# Editing a minibinder against an AIG2-like protein

A proline, set in a loop between a tyrosine and an arginine, is the most distinctive residue of this site, with a rigid nonpolar ring and a backbone that can accept a hydrogen bond but cannot donate one. It belongs to the target, a gamma-glutamylcyclotransferase AIG2-like domain-containing protein from Rhodobacterales.

Target sequence, possibly one domain of the protein: MTNFFGYGSLVNLKTHKYLNPHPTEIEGWKREWVSSSIHNIAFLSVIPCNFTILQGMRASTKNIGWHALDSRETGYKRHDLPQYGMQMYIGDPAYIDKNIKKPILLSYLDCVIQGFYQHFGREGVAAFFQTTNNWDHPILDDRNSPQYPRSTILSENELNLVNKHLENL

Starting minibinder, 64 residues: MKRFSEMSPSEQLRAVQQLRFDFMEIAYGGDVFSDEEIDAVIAAFNAKERELRSALGLPVIDPH

Predicted complex (target, then binder):
């Protein structure tokens, strides 16, 4: 099986060149912010959620491989989605701290939302917020010195879109 | 064009990021590298970025 389903920064094709990317969706899962046990940040994971449609990006590892993708971050494990012919990364419970709400890096969130905007439009960004739990994490504004390794430059319209949604949380 | 030895650590980090991205775009389908070699090269860029970030006191993170 060589296809993955990305639901965070893997949706943003400015961050990688995996083969044959195309927008898609899966049912029965919802995104959530979780705190890293080994880093002082929150990261995106997923949790089962009946009747929920989760938008994301399908792509293939045939050109680059699973080792490179796995090696990005220790805090995930691969989960089979056999009904879709895909695998996705789920936060490994061993690397999740359930006792503290660690900050969301705004440079990371910006990158994710840019990906959703570019592939799903304004409606896709709204759906991202509606299908993501645990917005009660603090948001660390690191836009002046982005700490997320795959951070991207957002246009003024993209920044305004992110800011508008954050204000409505 | 600068060599790595002529770059600051911050410049080295940005260069590693750009080289990884360009390699991902260029390498597929040309018979120059096998699929296994491409996988290993990208993983090595990921590891080098972690090393450079650690040396700069930056978070060593790369969530999906």

Nothing here was measured; every structure and outcome is a prediction. A script made each candidate by editing the best design so far, called the baseline. Edits always refer to the binder.

## R20I, R53N and D62N

R20I, R53N and D62N, when placed in the starting design, shifted predicted binding unfavorably. They removed charges from helix 1, helix 2 and the C-terminal tail, respectively. Neither design could be placed reliably on the target, so contacts offered no explanation. The starting design remained the baseline.

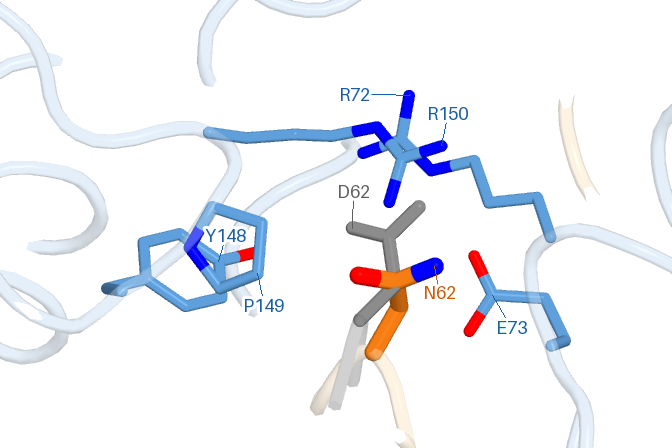
D62N with target R72, E73 and R150, showing the old side chain in gray, the new one in orange and target residues in blue. Only one of the repeated predictions is pictured each time, with dashes for its possible hydrogen bonds; the text counts only contacts that most of the models share.

## R20L, D39N and E49N

The candidate with R20L, D39N and E49N showed reduced predicted binding. Leucine replaced a positive charge on helix 1, and asparagines replaced acids on helix 2. The binding geometry stayed uncertain, no single edit could be blamed, and all three were dropped.

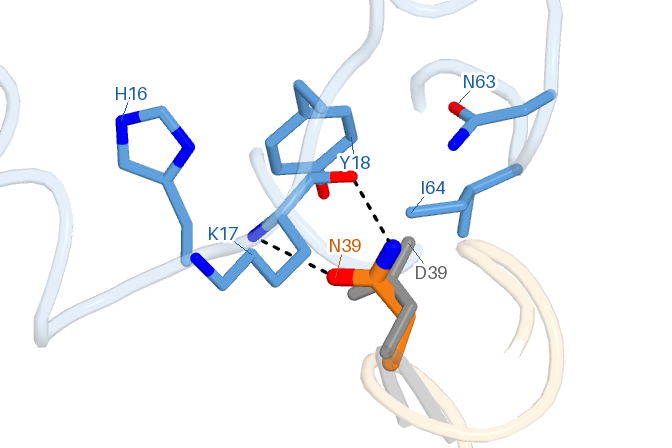
D39N with target K17, N63 and I64, the old binder overlaid on the new pose.

## R53Y, P63W and H64E

Next came R53Y, P63W and H64E, and the predicted call was weaker binding. They put aromatic rings on helix 2 and the tail and ended the chain with an acidic side chain. With no dependable pose, the cause stayed open, and the baseline was unchanged.

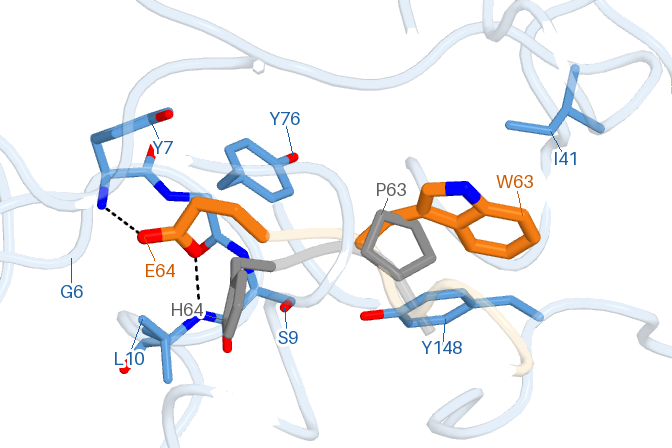
P63W and H64E with target S9, L10, Y76 and Y148.

## Y28H

The thing to know about Y28H was that, alone, it weakened the predicted interaction. It put a smaller, more polar ring in the loop between the binder's helices. There were no trustworthy contacts to compare, and the candidate was set aside.

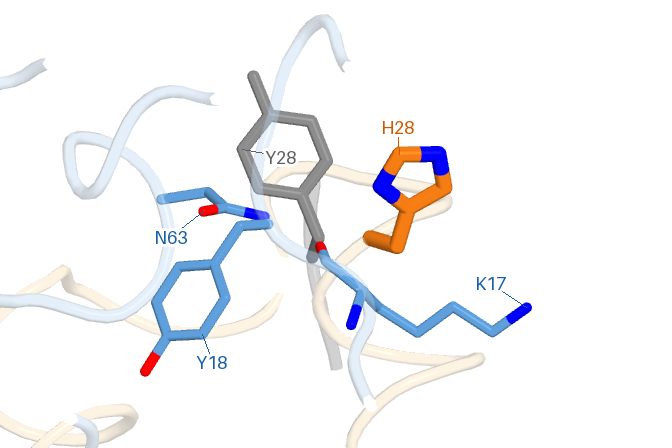
Y28H with target K17, Y18 and N63, the old binder overlaid on the new pose.

## N46F, R53K and D62G

Once N46F, R53K and D62G were made, the binder was expected to grip more loosely than the baseline. Helix 2 gained an aromatic ring and a shorter basic side chain, while the tail traded an acid for flexible glycine. Placement was again too uncertain to say why, and none was kept.

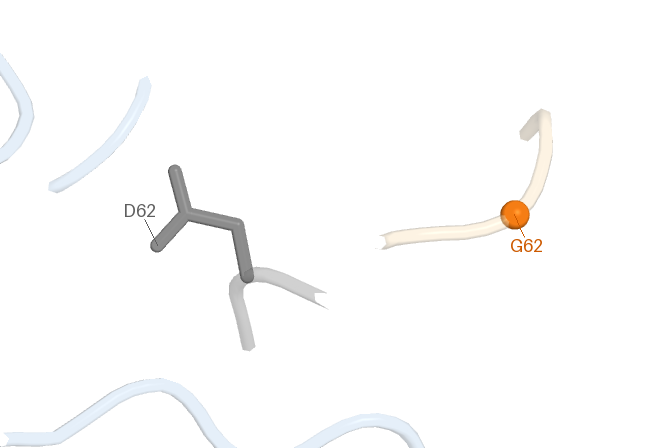
D62G, the old binder overlaid on the new pose, with no target residue near enough to draw.

## P9A, Y28H and I61T

The candidate with P9A, Y28H and I61T was a better predicted binder than the baseline. It also settled into a credible pose. Binder H28 hydrogen-bonded to the backbone of target K17 and rested against target K17 and L19. In the tail, T61 lay against target H39 and I41 and hydrogen-bonded to target E73, a pairing that suits threonine's methyl and hydroxyl groups. On helix 1, A9 made no lasting contact.

Since Y28H alone had fared worse, the gain presumably needed at least one of its companions. All three entered the new baseline.

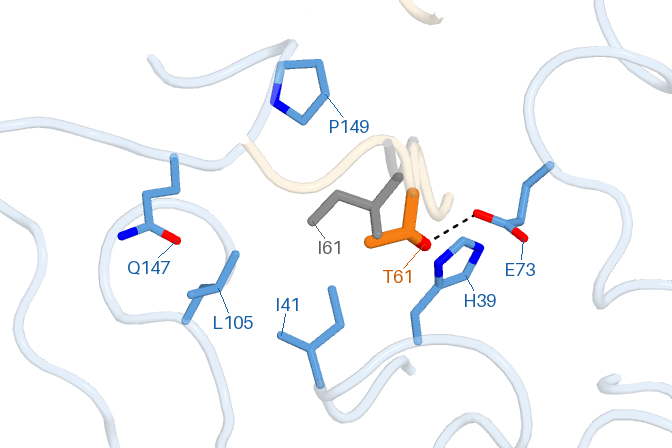
I61T with target H39, I41 and E73.

## R53E

R53E, placed in this baseline, shifted predicted binding sharply for the worse. From helix 2, R53 had hydrogen-bonded to the backbone of target Q147 and leaned on target P149, the loop proline. With glutamate, the pose became unreliable. A likely reason is that an acid cannot replace arginine as a donor to a backbone carbonyl. The binder kept R53.

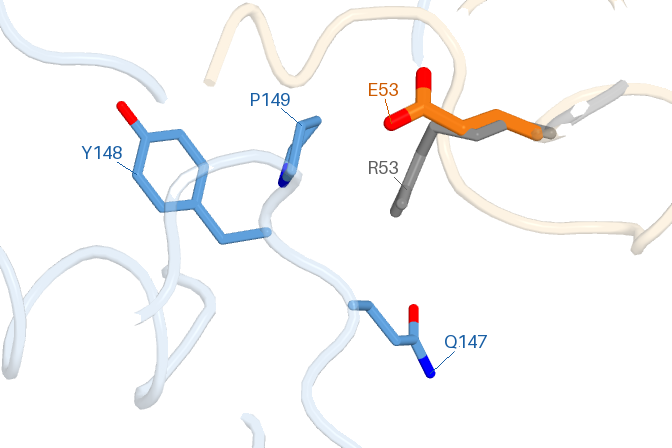
R53E with target Q147, Y148 and P149, the variant overlaid on the earlier pose.

## F21L

The F21L candidate showed improved predicted binding. On helix 1, phenylalanine had touched target K17, whereas leucine sat against target H16. The smaller side chain may fit this target loop more comfortably while still supplying a nonpolar surface. F21L was carried forward.

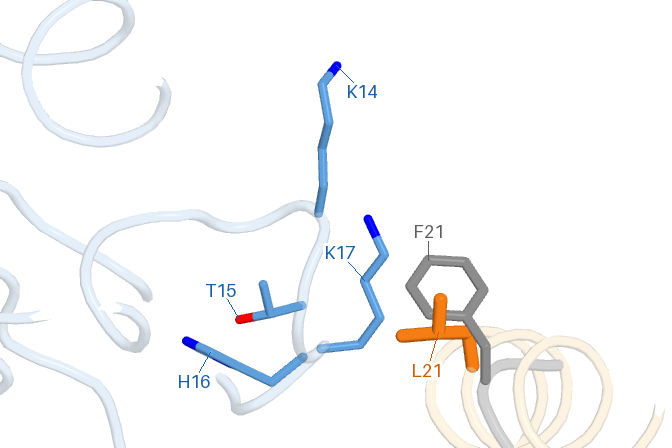
F21L with target H16 and K17.

## D39Q

For D39Q, the predicted call was much stronger binding. On helix 2, D39 had contacted target I64, G65 and H67, with hydrogen bonds to the target backbone at I64, H67 and A68. Glutamine kept contact with target I64 but bonded to the backbone of target N63. Binder H28 and D35 also gained hydrogen bonds to target N63, while binder I42 lost contact with target A68, and binder A43 with target H67 and A68.

The longer, neutral amide may have favored a polar network around target N63 that outweighed those losses. D39Q joined the baseline.

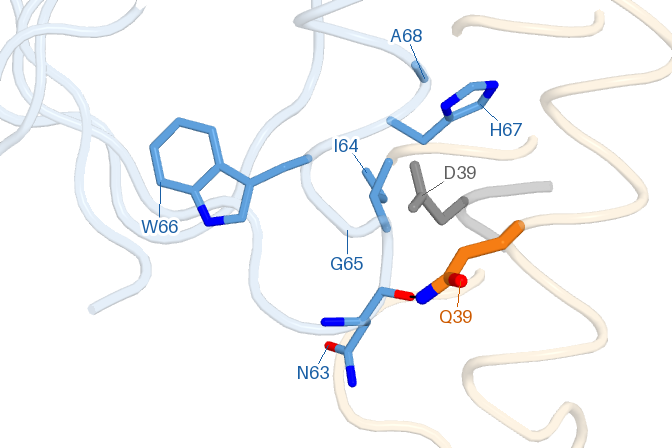
D39Q with target N63, I64, H67 and A68.

## N46Y

The main point about N46Y was that it weakened the modelled interaction. On helix 2, N46 had only grazed target A68. Tyrosine made fuller contact, and binder E49 gained a salt bridge to target R150. These apparent gains did not explain the decline, and the edit was dropped.

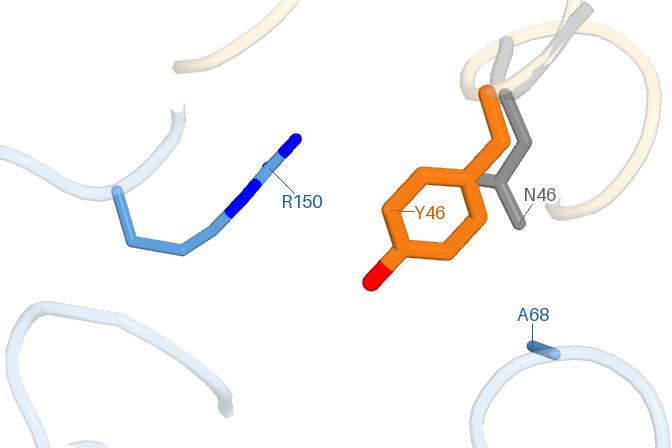
N46Y with target A68 and R150.

## T61I

With T61I made, the binder was expected to grip about as tightly as the baseline. Restoring isoleucine to the tail preserved contact with target H39 and exchanged the hydrogen bond to target E73 for contact with target P149. Binder H28 also lost its bond to target N63. Nonpolar packing may have offset the polar losses, suggesting that the hydroxyl was dispensable by this stage. The baseline retained T61.

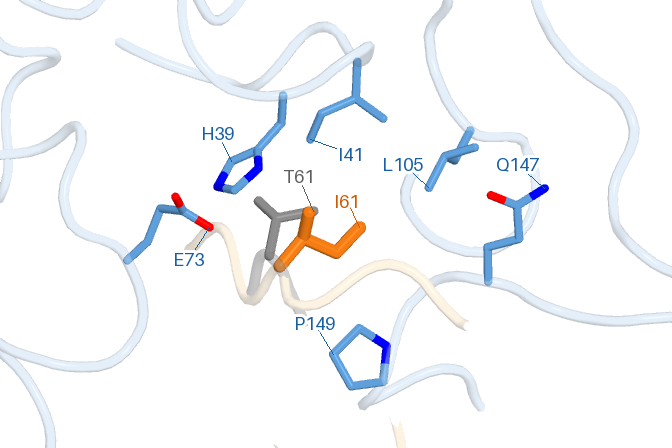
T61I with target H39, E73 and P149.

## I38S

The I38S candidate was a far worse predicted binder than the baseline. On helix 2, I38 had nestled against target N63 and I64, while serine scarcely reached the former. Binder H28 and D35 lost their hydrogen bonds to target N63, and H28 also lost contact with target I64. Isoleucine's bulk probably supported the surrounding polar network, and it stayed.

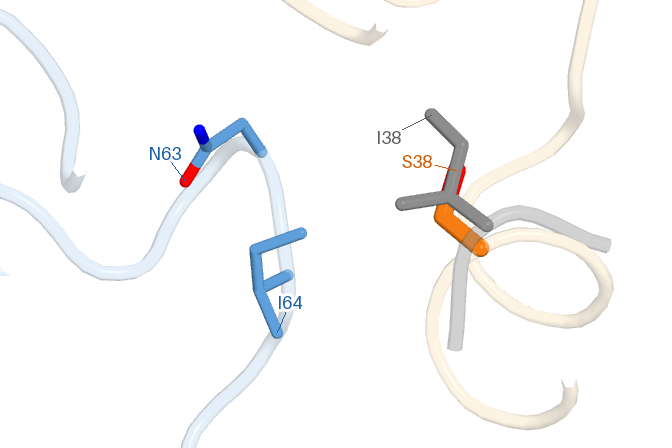
I38S with target N63 and I64.

## Q17I, M24E and P63M

Q17I, M24E and P63M, introduced together, caused a large unfavorable shift in predicted binding. On helix 1, isoleucine could not make Q17's hydrogen bond to the backbone of target P149. Binder M24 had spanned target H16, K17, Y18 and I64; glutamate bonded to the target K17 backbone but gave up both aromatic neighbors.

In the tail, M63 added contact with target I41 but lost the backbone hydrogen bond to target R72. Binder R53, T61 and D62 lost hydrogen bonds too. Any of the edits could have contributed, and none was kept.

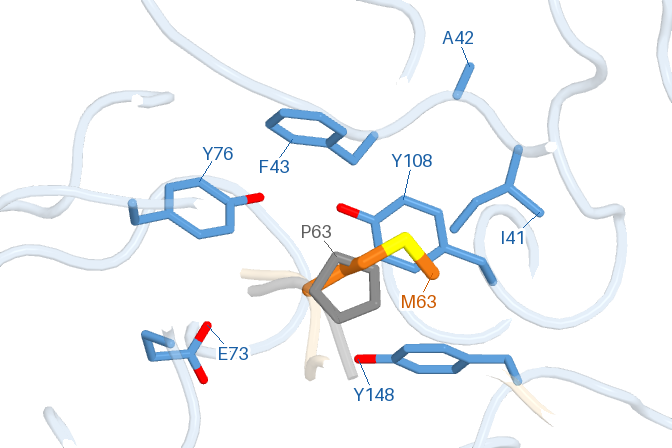
P63M with target I41, F43, Y108 and Y148.

## L21V

The L21V candidate showed greatly reduced predicted binding. The pose shifted, with valine meeting target I153 where leucine had met target H16. Along helix 1, Q17 switched its hydrogen bond from the backbone of target P149 to that of P146, and binder M24 lost target H16. Since leucine also beat phenylalanine, this position seemed to favor an intermediate reach. The baseline kept L21.

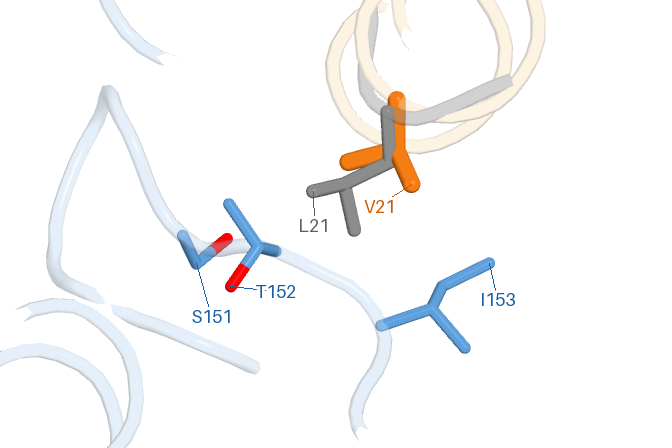
L21V with target S151, T152 and I153, the old binder overlaid on the new pose.

## N46Y, R53K and P63M

For N46Y, R53K and P63M, the predicted call was much weaker binding. Binder Y46 touched target A68 and R72. Binder K53 stayed against target P149, but lacked arginine's bond to the target Q147 backbone and brought its positive charge near target R150. Binder M63 again lacked the backbone bond to target R72. Repulsion and lost hydrogen bonds were plausible causes, though each edit's share was unknown. All were discarded.

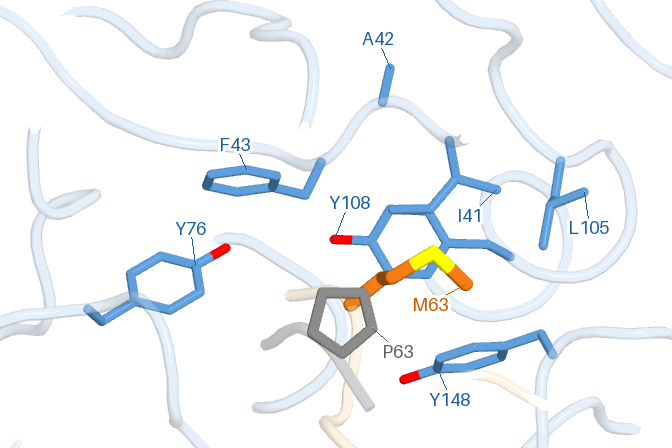
P63M with target I41, F43, Y76, Y108 and Y148.

## E25W

The thing to know about E25W was that it severely weakened the predicted interaction. On helix 1, E25 had lain against target K17, and with tryptophan no reliable pose remained. Either the added bulk or the loss of an acid beside that lysine could have been responsible. The edit was dropped.

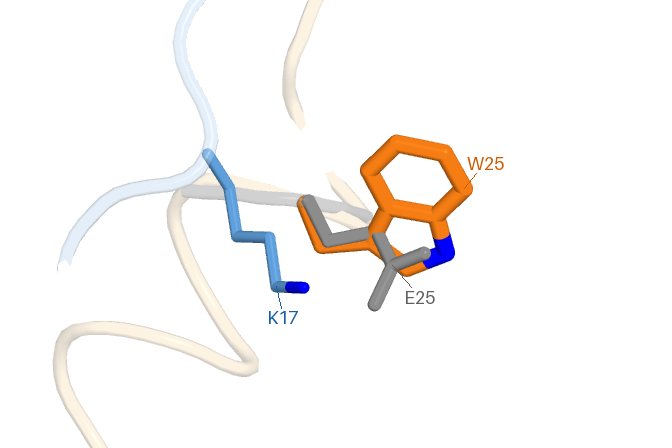
E25W with target K17, the variant overlaid on the earlier pose.

## E25K

Once E25K was made, the binder was expected to grip far more loosely than the baseline. Lysine still touched target K17, but binder H28 and Q39 lost their hydrogen bonds to target N63, even as the tail gained contacts. Tryptophan and lysine both removed a negative charge, suggesting that glutamate complemented target K17, although no salt bridge was modelled. The binder kept E25.

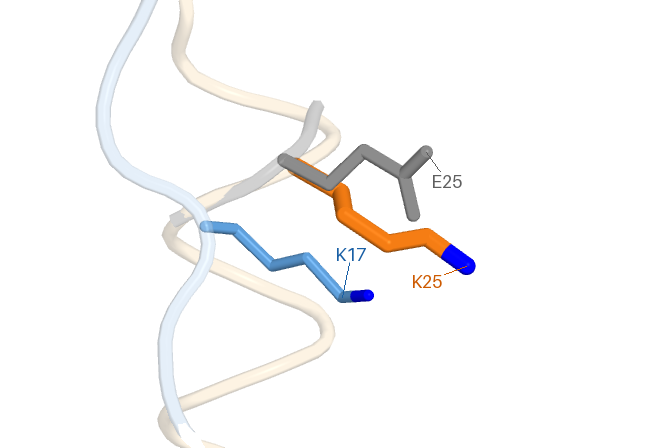
E25K with target K17.

## N46F

The N46F candidate was a worse predicted binder than the baseline. Like tyrosine, phenylalanine pressed against target A68, and binder E49 gained a salt bridge to target R150. Meanwhile, binder M24 lost target H16 and binder H28 lost its bond to target N63. A large ring here may disturb how the helices sit, though the tyrosine candidate showed no such losses. The baseline kept N46.

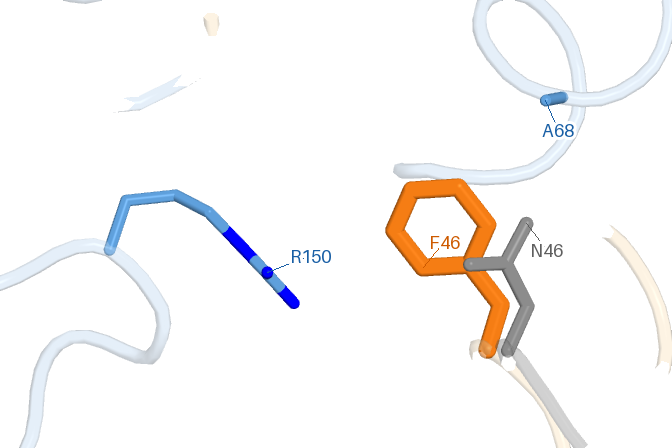
N46F with target A68 and R150.

## The design with P9A, F21L, Y28H, D39Q and I61T

The best design overall carried these five edits. It had a confidently modelled interface and was predicted to bind far better than the start.

Final sequence: MKRFSEMSASEQLRAVQQLRLDFMEIAHGGDVFSDEEIQAVIAAFNAKERELRSALGLPVTDPH

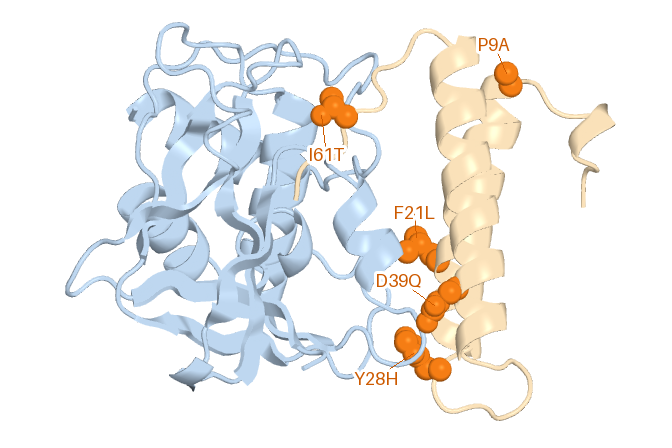
The final complex, with the target in pale blue, the binder in pale orange and side chains that differ from the start as orange spheres.

## What this target wants from a binder

Around target N63 and I64, the predictions favor hydrogen-bonding groups backed by nonpolar bulk: binder Q39, H28 and D35, supported by I38. Histidine helped only as part of a combination. Along target H16 to L19, they favor a medium-sized leucine at binder position 21 and an acid at 25. Binder M24 bridged these patches but was never edited alone.

At target Q147 and P149, the favored design offers hydrogen-bond donors to the backbone through binder R53 and Q17, with firmer evidence for R53. In its tail, position 61 accepts threonine or isoleucine. Binder D62 pairs with target R72 and R150, binder P63 lies against target F43, Y108 and Y148, and binder H64 bonds to target S9 and Y76, though these three were only edited in groups.

The predictions argue against shrinking binder position 21 to valine or 38 to serine, reversing the charge at 25 or 53, and placing tryptophan at 25 or an aromatic ring at 46, even when a substitution adds contacts.